The target is a phage protein from an unclassified Hydrogenobaculum.

Target sequence: MEKLELPKDIKDKILATCVNKVLCLEAMKYVYLVKKDDGTLDVAEEFDNIDYHALWFVVLSVVNKARRLLRGESIEDI

Starting binder: MSAVEKIIKVLESVMESYEKAVRNGDTKEELRKGARKRVKEIIKAFDELLKTTKDEKEKKQVAKLYFIFIVLAAIALEESKKANQ

Here is the predicted structure of the unmutated complex.
Amino acid sequence: MEKLELPKDIKDKILATCVNKVLCLEAMKYVYLVKKDDGTLDVAEEFDNIDYHALWFVVLSVVNKARRLLRGESIEDI
Amino acid sequence: MSAVEKIIKVLESVMESYEKAVRNGDTKEELRKGARKRVKEIIKAFDELLKTTKDEKEKKQVAKLYFIFIVLAAIALEESKKANQ
Repeated sequence: MEKLELPKDIKDKILATCVNKVLCLEAMKYVYLVKKDDGTLDVAEEFDNIDYHALWFVVLSVVNKARRLLRGESIEDI
Repeated sequence: MSAVEKIIKVLESVMESYEKAVRNGDTKEELRKGARKRVKEIIKAFDELLKTTKDEKEKKQVAKLYFIFIVLAAIALEESKKANQ
């Protein structure tokens, strides 16, 4: 499968929302994004190899951050 | 229900699916296929919420959580690759 590079404007929008720009830049090296016909982003087949237990921890972390937003924390703080 | 509450429900359902798979004694291959399925479900849920959420503040919250999910999942994938070497 060929790597797909993010269009610059989408990449800039992703980076603008990132709290830790260094981490975001490193993670973007390893994420293959596919742009669907309707313009939305999808994640390439590389995620077929993600460990289910590791995914559970990722999901838990996102849930915790989402609950912080519900408690009134700003987008910048999560 | 807010968009953030909607995504929490999806994510909690994914966590429950993992716990059930472990409880059922799913094989290594079944767990791998389950993880793939859940990643796609999460991405679909985020995409649908971004398309259907009209409130600008809620849209930004969903977009931020989506980005965080992608970043953390990419890190977890790289760690998973190292563990399988």

All structures and binding outcomes here come from computational prediction, and none has been measured.

## L65E

Problem: The starting binder is the first reference, the best design so far. Its L65, in helix 3, packs against target V62, K65, A66 and L69. What does L65E do?

Solution: Predicted binding is far weaker, so the reference stays. The variant has no reliable pose from which to read contacts. Burying a charge in this largely nonpolar patch is probably costly, even with a lysine nearby.

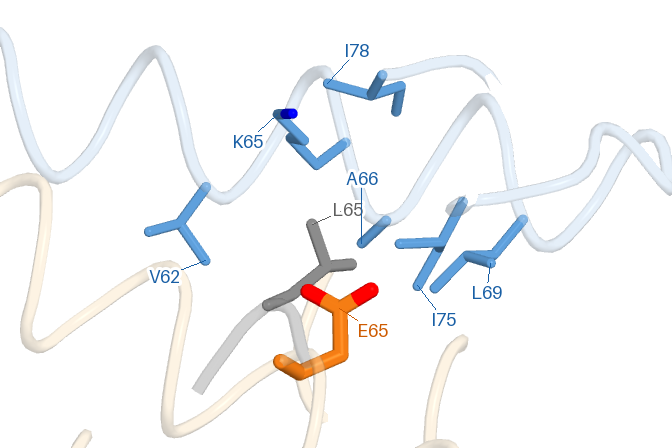
Binder L65E beside target V62, K65, A66 and L69, with the old side chain gray, the new one orange and target residues blue. Here and below, any dashes link polar atoms that lie close in one sampled model; the description keeps to bonds found in a majority of the models.

## D47I

Problem: Binder D47, in helix 2, only grazes target T40 and L41. How does D47I fare?

Solution: The variant outperforms in silico and becomes the reference. I47 packs against target L6 and V43, nonpolar partners that likely suit it better than they suit aspartate. Elsewhere, binder R32 and R36 gain salt bridges to target D48 and E45, while binder R38 and K64 lose hydrogen bonds.

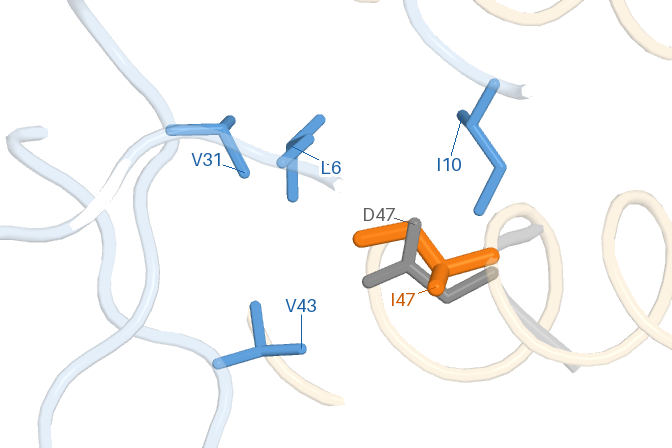
Binder D47I near target L6, I10, V31 and V43, with the old binder laid onto the new pose.

## L65I

Problem: Binder L65 lies against target V62, K65, A66 and L69. What follows from the isomeric swap L65I?

Solution: This variant is expected to be a weaker binder and is dropped. I65 keeps target A66 and L69 but loses V62 and K65. Isoleucine branches closer to the backbone, so the site appears to need leucine's shape as well as its hydrophobicity.

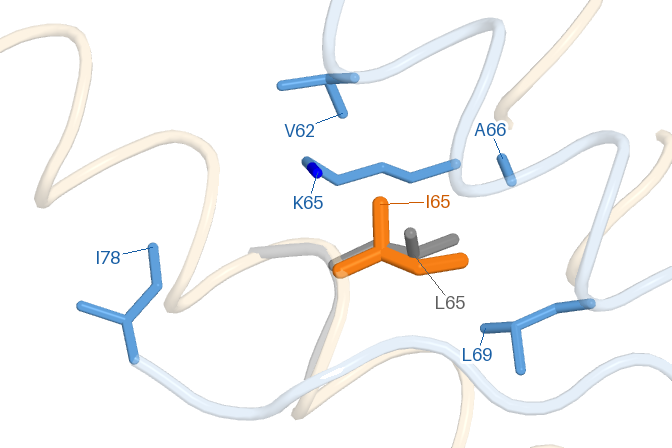
Binder L65I with target V62, K65, A66, L69 and I78.

## K51E

Problem: Binder K51, in helix 2, rests on target I10. What happens when K51E reverses its charge?

Solution: Predicted binding is about the same, and the reference stands. E51 also rests on target I10. The contact probably uses the side chain's carbon stem, which both residues offer, leaving the charge unimportant.

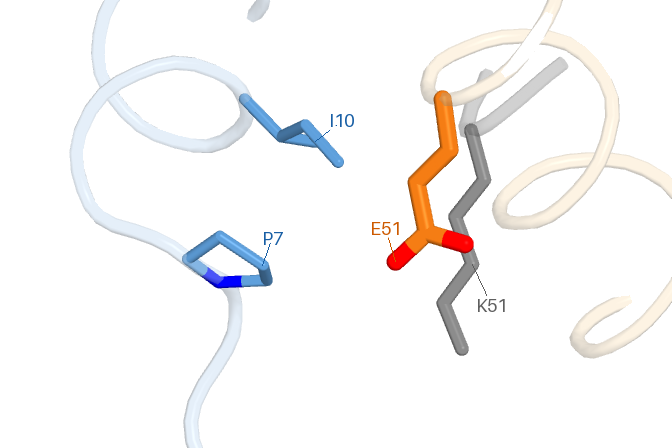
Binder K51E beside target P7 and I10.

## F69H

Problem: Binder F69, in helix 3, packs against target L55, V58 and V62. What is the effect of F69H?

Solution: The mutation is predicted to destabilize the complex greatly and is discarded. H69 retains only target V62, and several salt bridges elsewhere disappear. A smaller, polar ring likely covers this hydrophobic surface poorly.

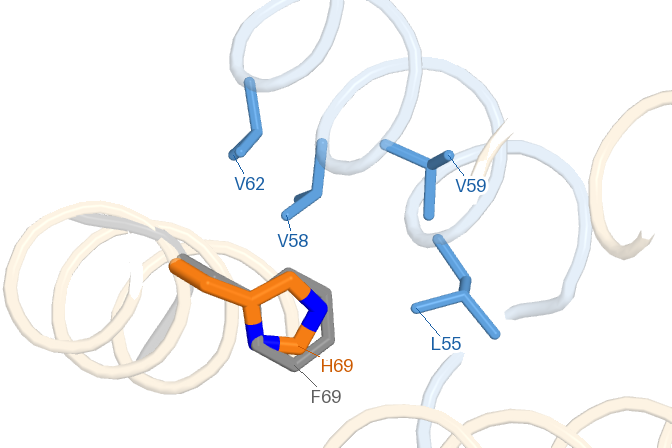
Binder F69H facing target L55, V58, V59 and V62.

## L65Y

Problem: How does L65Y change things, placing a ring where binder L65 meets target V62, K65, A66 and L69?

Solution: The variant underperforms in silico by a wide margin and is set aside. Y65 keeps those partners, reaches target I75 and hydrogen-bonds to the backbone of target K65, while binder Q61 loses its contact with I75. The added contacts do not explain the result. Together with L65E and L65I, it suggests a site closely fitted to leucine.

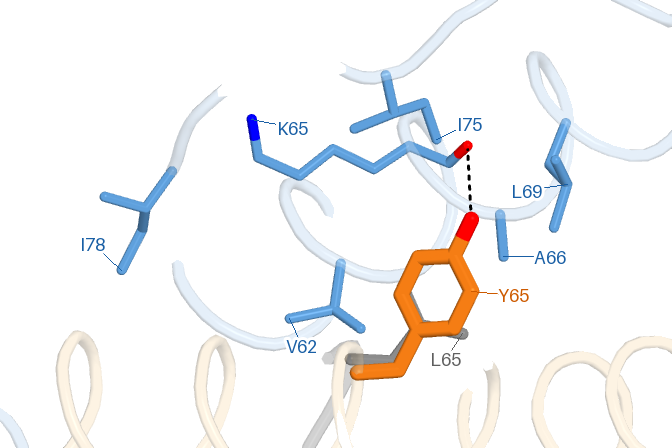
Binder L65Y among target V62, K65, A66, L69 and I75.

## E56R

Problem: Binder E56, in helix 3, forms a salt bridge with target K13. What comes of E56R?

Solution: Predicted binding is weaker, so E56 stays. R56 finds no lasting partner, and binder K59 now sits close to the like charge of target K13. The mutation probably trades attraction for repulsion.

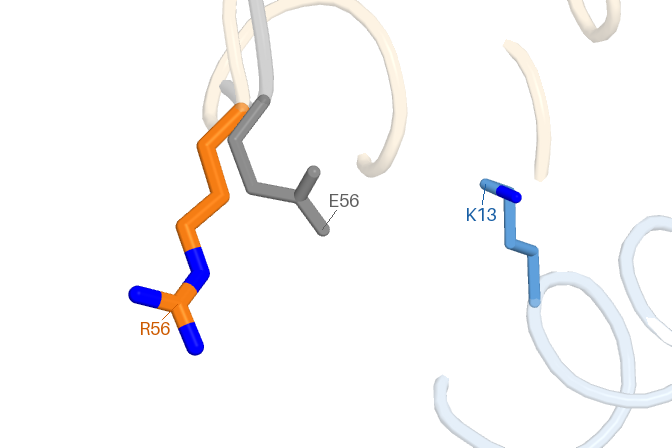
Binder E56R and target K13.

## I43F

Problem: Binder I43, in helix 2, touches target V31, E45 and F47. How does the larger side chain of I43F perform?

Solution: It underperforms in silico and is not kept. F43 holds target V31 and F47 but loses E45, and the salt bridges from binder R32, R36 and K44 break or change partners. The ring may be too bulky for helix 2 to sit as before.

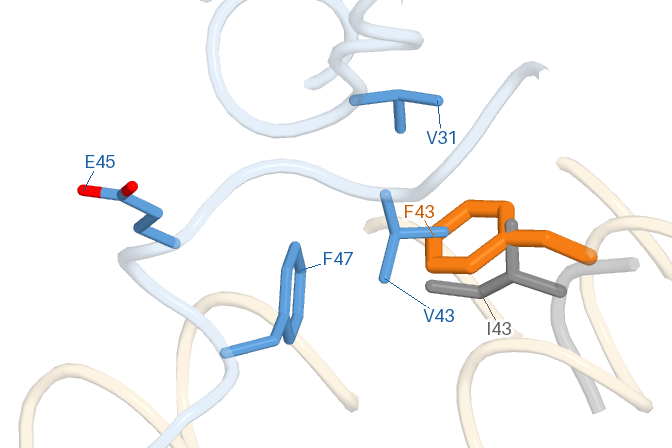
Binder I43F with target V31, V43, E45 and F47.

## L31F

Problem: Binder L31, in helix 2, leans on target Y52. What does L31F bring?

Solution: The variant roughly matches the reference in silico and does not replace it. F31 still packs on target Y52, though binder R32 loses its bonds to target D48. Either hydrophobic side chain seems adequate here.

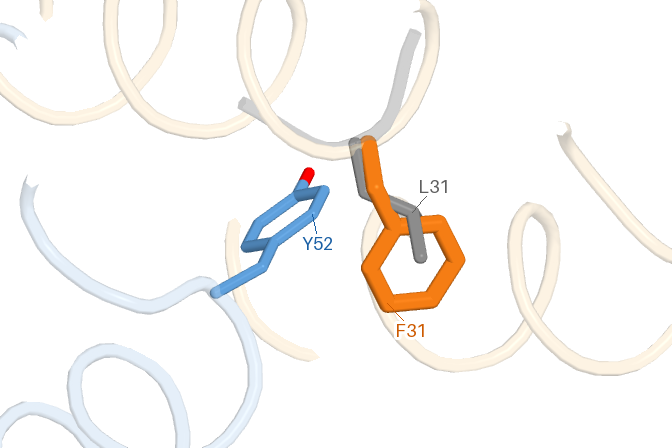
Binder L31F next to target Y52.

## A63V

Problem: Binder A63, in helix 3, sits against target K13 and I14. What is the result of A63V?

Solution: A weaker binder is expected, and alanine remains. V63 touches the same residues, while binder R32 and R36 lose their salt bridges to target D48 and E45. Valine's extra bulk may nudge the partners out of position.

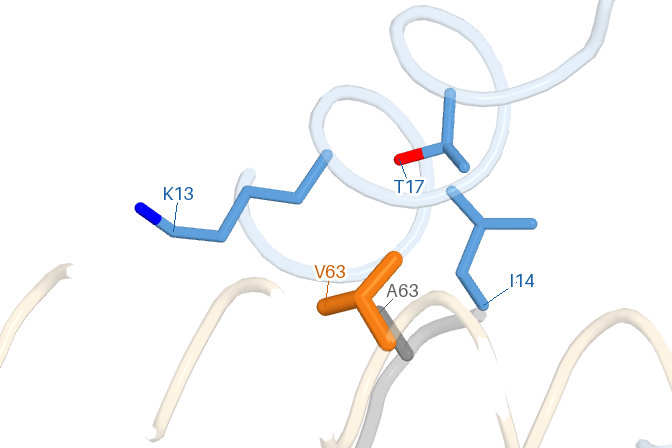
Binder A63V beside target K13, I14 and T17.

## I68L

Problem: Binder I68, in helix 3, packs against target K65 and I78. Does I68L change the prediction?

Solution: Predicted binding weakens, and the reference is retained. L68 has the same partners, although binder L50 loses touch with target I14. The local contacts offer no clear explanation.

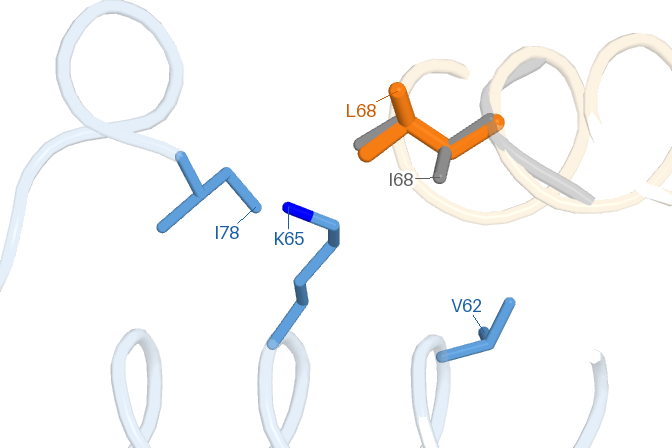
Binder I68L near target V62, K65 and I78.

## R38K

Problem: Binder R38, in helix 2, lies on target Y52. How does R38K, which keeps the charge, compare?

Solution: Predicted binding is essentially unchanged, so R38 stays. K38 only brushes target Y52 and L55, which suggests that arginine's packing here contributes little.

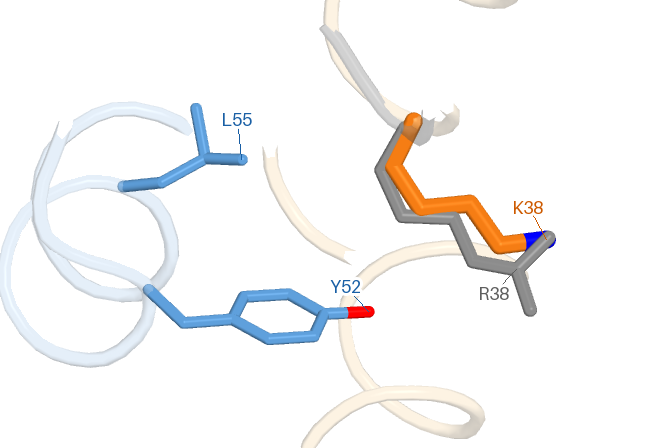
Binder R38K with target Y52 and L55.

## V4Y

Problem: Binder V4, in helix 1, contacts target A66 and L70. What does V4Y do to the complex?

Solution: The mutation is predicted to destabilize it and is left behind. Y4 packs on target L69 and L70 but leaves A66, and binder L65 loses target V62. The large ring may disturb the close fit around binder L65.

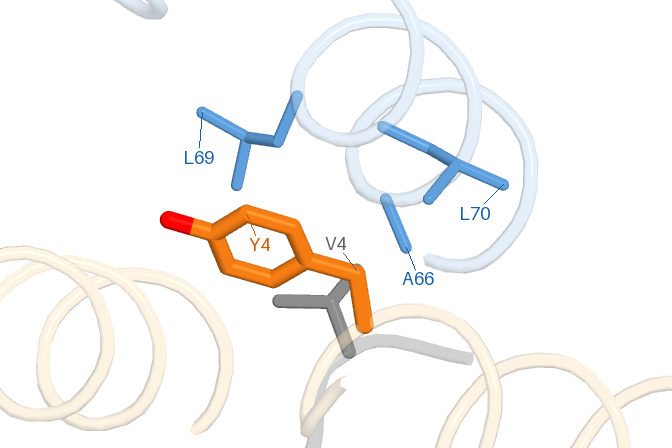
Binder V4Y against target A66, L69 and L70.

## L50M

Problem: Binder L50, in helix 2, packs against target I10 and I14. Where does L50M leave the design?

Solution: It performs about equally in silico, and the reference holds. M50 reaches the same isoleucines, so a flexible nonpolar chain of similar size apparently does the same job.

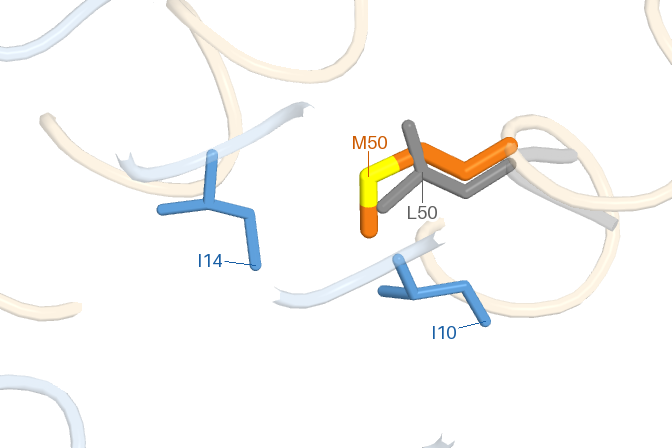
Binder L50M beside target I10 and I14.

## E5K

Problem: Binder E5, in helix 1, touches target L70. What follows from the charge reversal E5K?

Solution: The variant is expected to bind about as well as the reference and is not adopted. K5 still touches target L70. A leucine partner presumably has little preference between the charges.

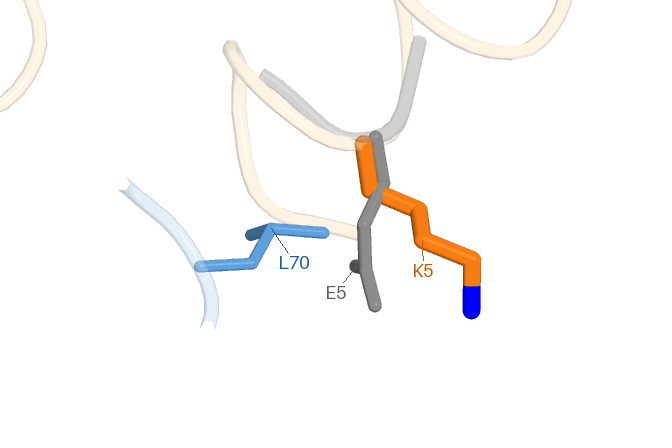
Binder E5K next to target L70.

## K60D

Problem: Binder K60, in helix 3, makes only glancing contact with target K13, T17 and I75. What does K60D change?

Solution: Predicted binding is stronger, and this variant becomes the reference, with D47I carried along. D60 forms a salt bridge with target K13. Replacing a like charge with an opposite one is the likely benefit, mirroring E56R.

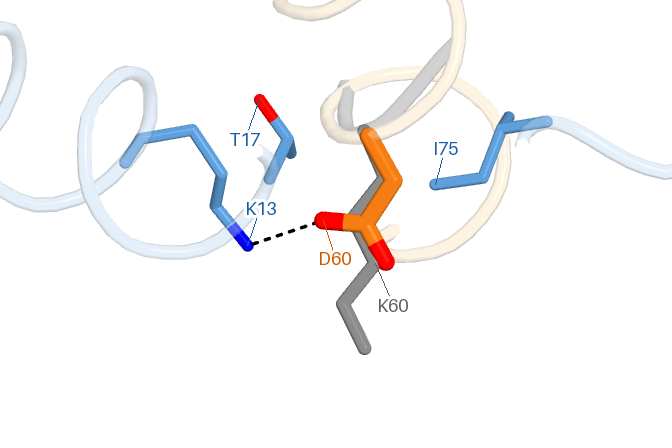
Binder K60D with target K13, T17 and I75.

## K59W

Problem: Binder K59, in helix 3, packs alongside target K13. How does K59W fare?

Solution: A much weaker binder is expected, so K59 remains. W59 still touches target K13, but binder E56 loses its salt bridge to that lysine and binder L50 loses target I14. The bulky ring probably disrupts its neighbors' fit, outweighing any benefit of removing a positive charge.

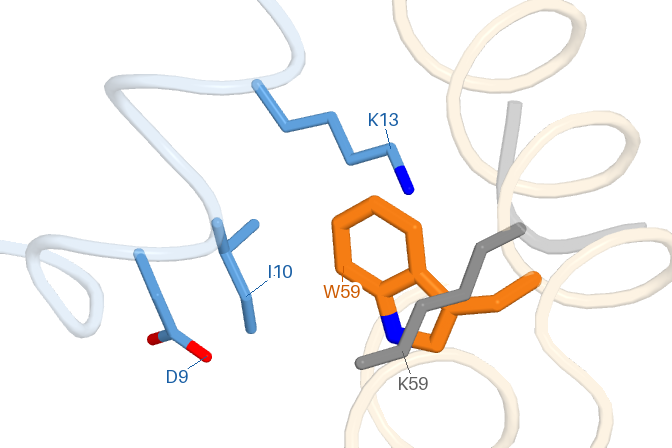
Binder K59W near target D9, I10 and K13.

## F67G

Problem: Binder F67, in helix 3, packs against target C18, L23 and C24. What happens when F67G removes the side chain?

Solution: The variant outperforms in silico and becomes the reference. G67 scarcely touches target I14, C18 and C24. In helix 2, binder R36, V39 and K40 gain packing on target F47, I50 and E45, respectively, while K40 loses a salt bridge to target D42. Glycine usually costs helix stability, so the gain may mean that the ring crowded the target and its removal lets the binder settle.

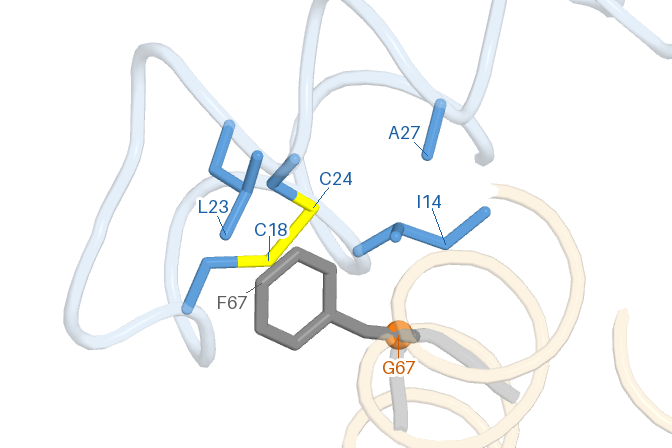
Binder F67G facing target I14, C18, L23, C24 and A27.

## What the predictions favor

The best design combines D47I, K60D and F67G, and its predicted binding is far stronger than that of the starting binder.

Final binder: MSAVEKIIKVLESVMESYEKAVRNGDTKEELRKGARKRVKEIIKAFIELLKTTKDEKEKDQVAKLYGIFIVLAAIALEESKKANQ

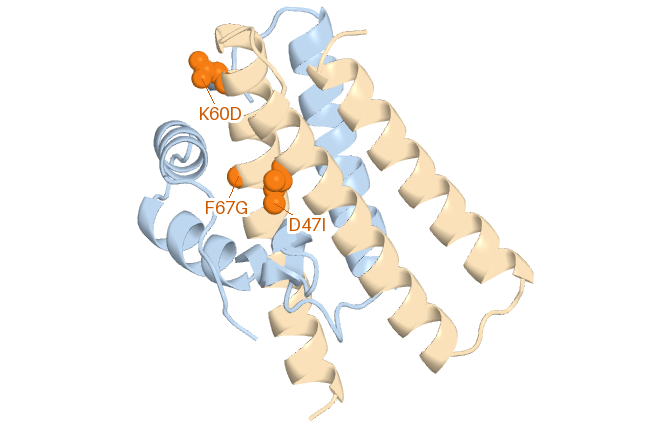
The final complex, with the target pale blue, the binder pale orange and side chains that differ from the start as orange spheres.

The predictions favor well-fitted nonpolar side chains along the target helix that runs from Y52 to L70. Binder L65 and F69 are especially sensitive, with leucine preferred against target V62, K65, A66 and L69, and phenylalanine against target L55, V58 and V62. Binder V4 and I68 also fare better than their replacements. Binder I8, L11, M15 and Y18 line the same target helix in the model, though no variant tests them.

In helix 2, isoleucine is favored at binder 43, facing target V31 and F47, and at binder 47, facing target L6 and V43. Around target K13, the predictions prefer acidic residues at binder 56 and 60. Small residues are favored at binder 63 and 67, alanine and glycine respectively. Binder positions 5, 31, 38, 50 and 51 tolerate the substitutions tried.

The changes predicted to weaken binding, and so to avoid, are a charge at binder 65, a polar ring at 69, a positive charge at 56, and added bulk at 4, 43, 59, 63 or 65. Even exchanging leucine and isoleucine is disfavored at binder 65 and 68, where shape appears to matter as much as hydrophobicity.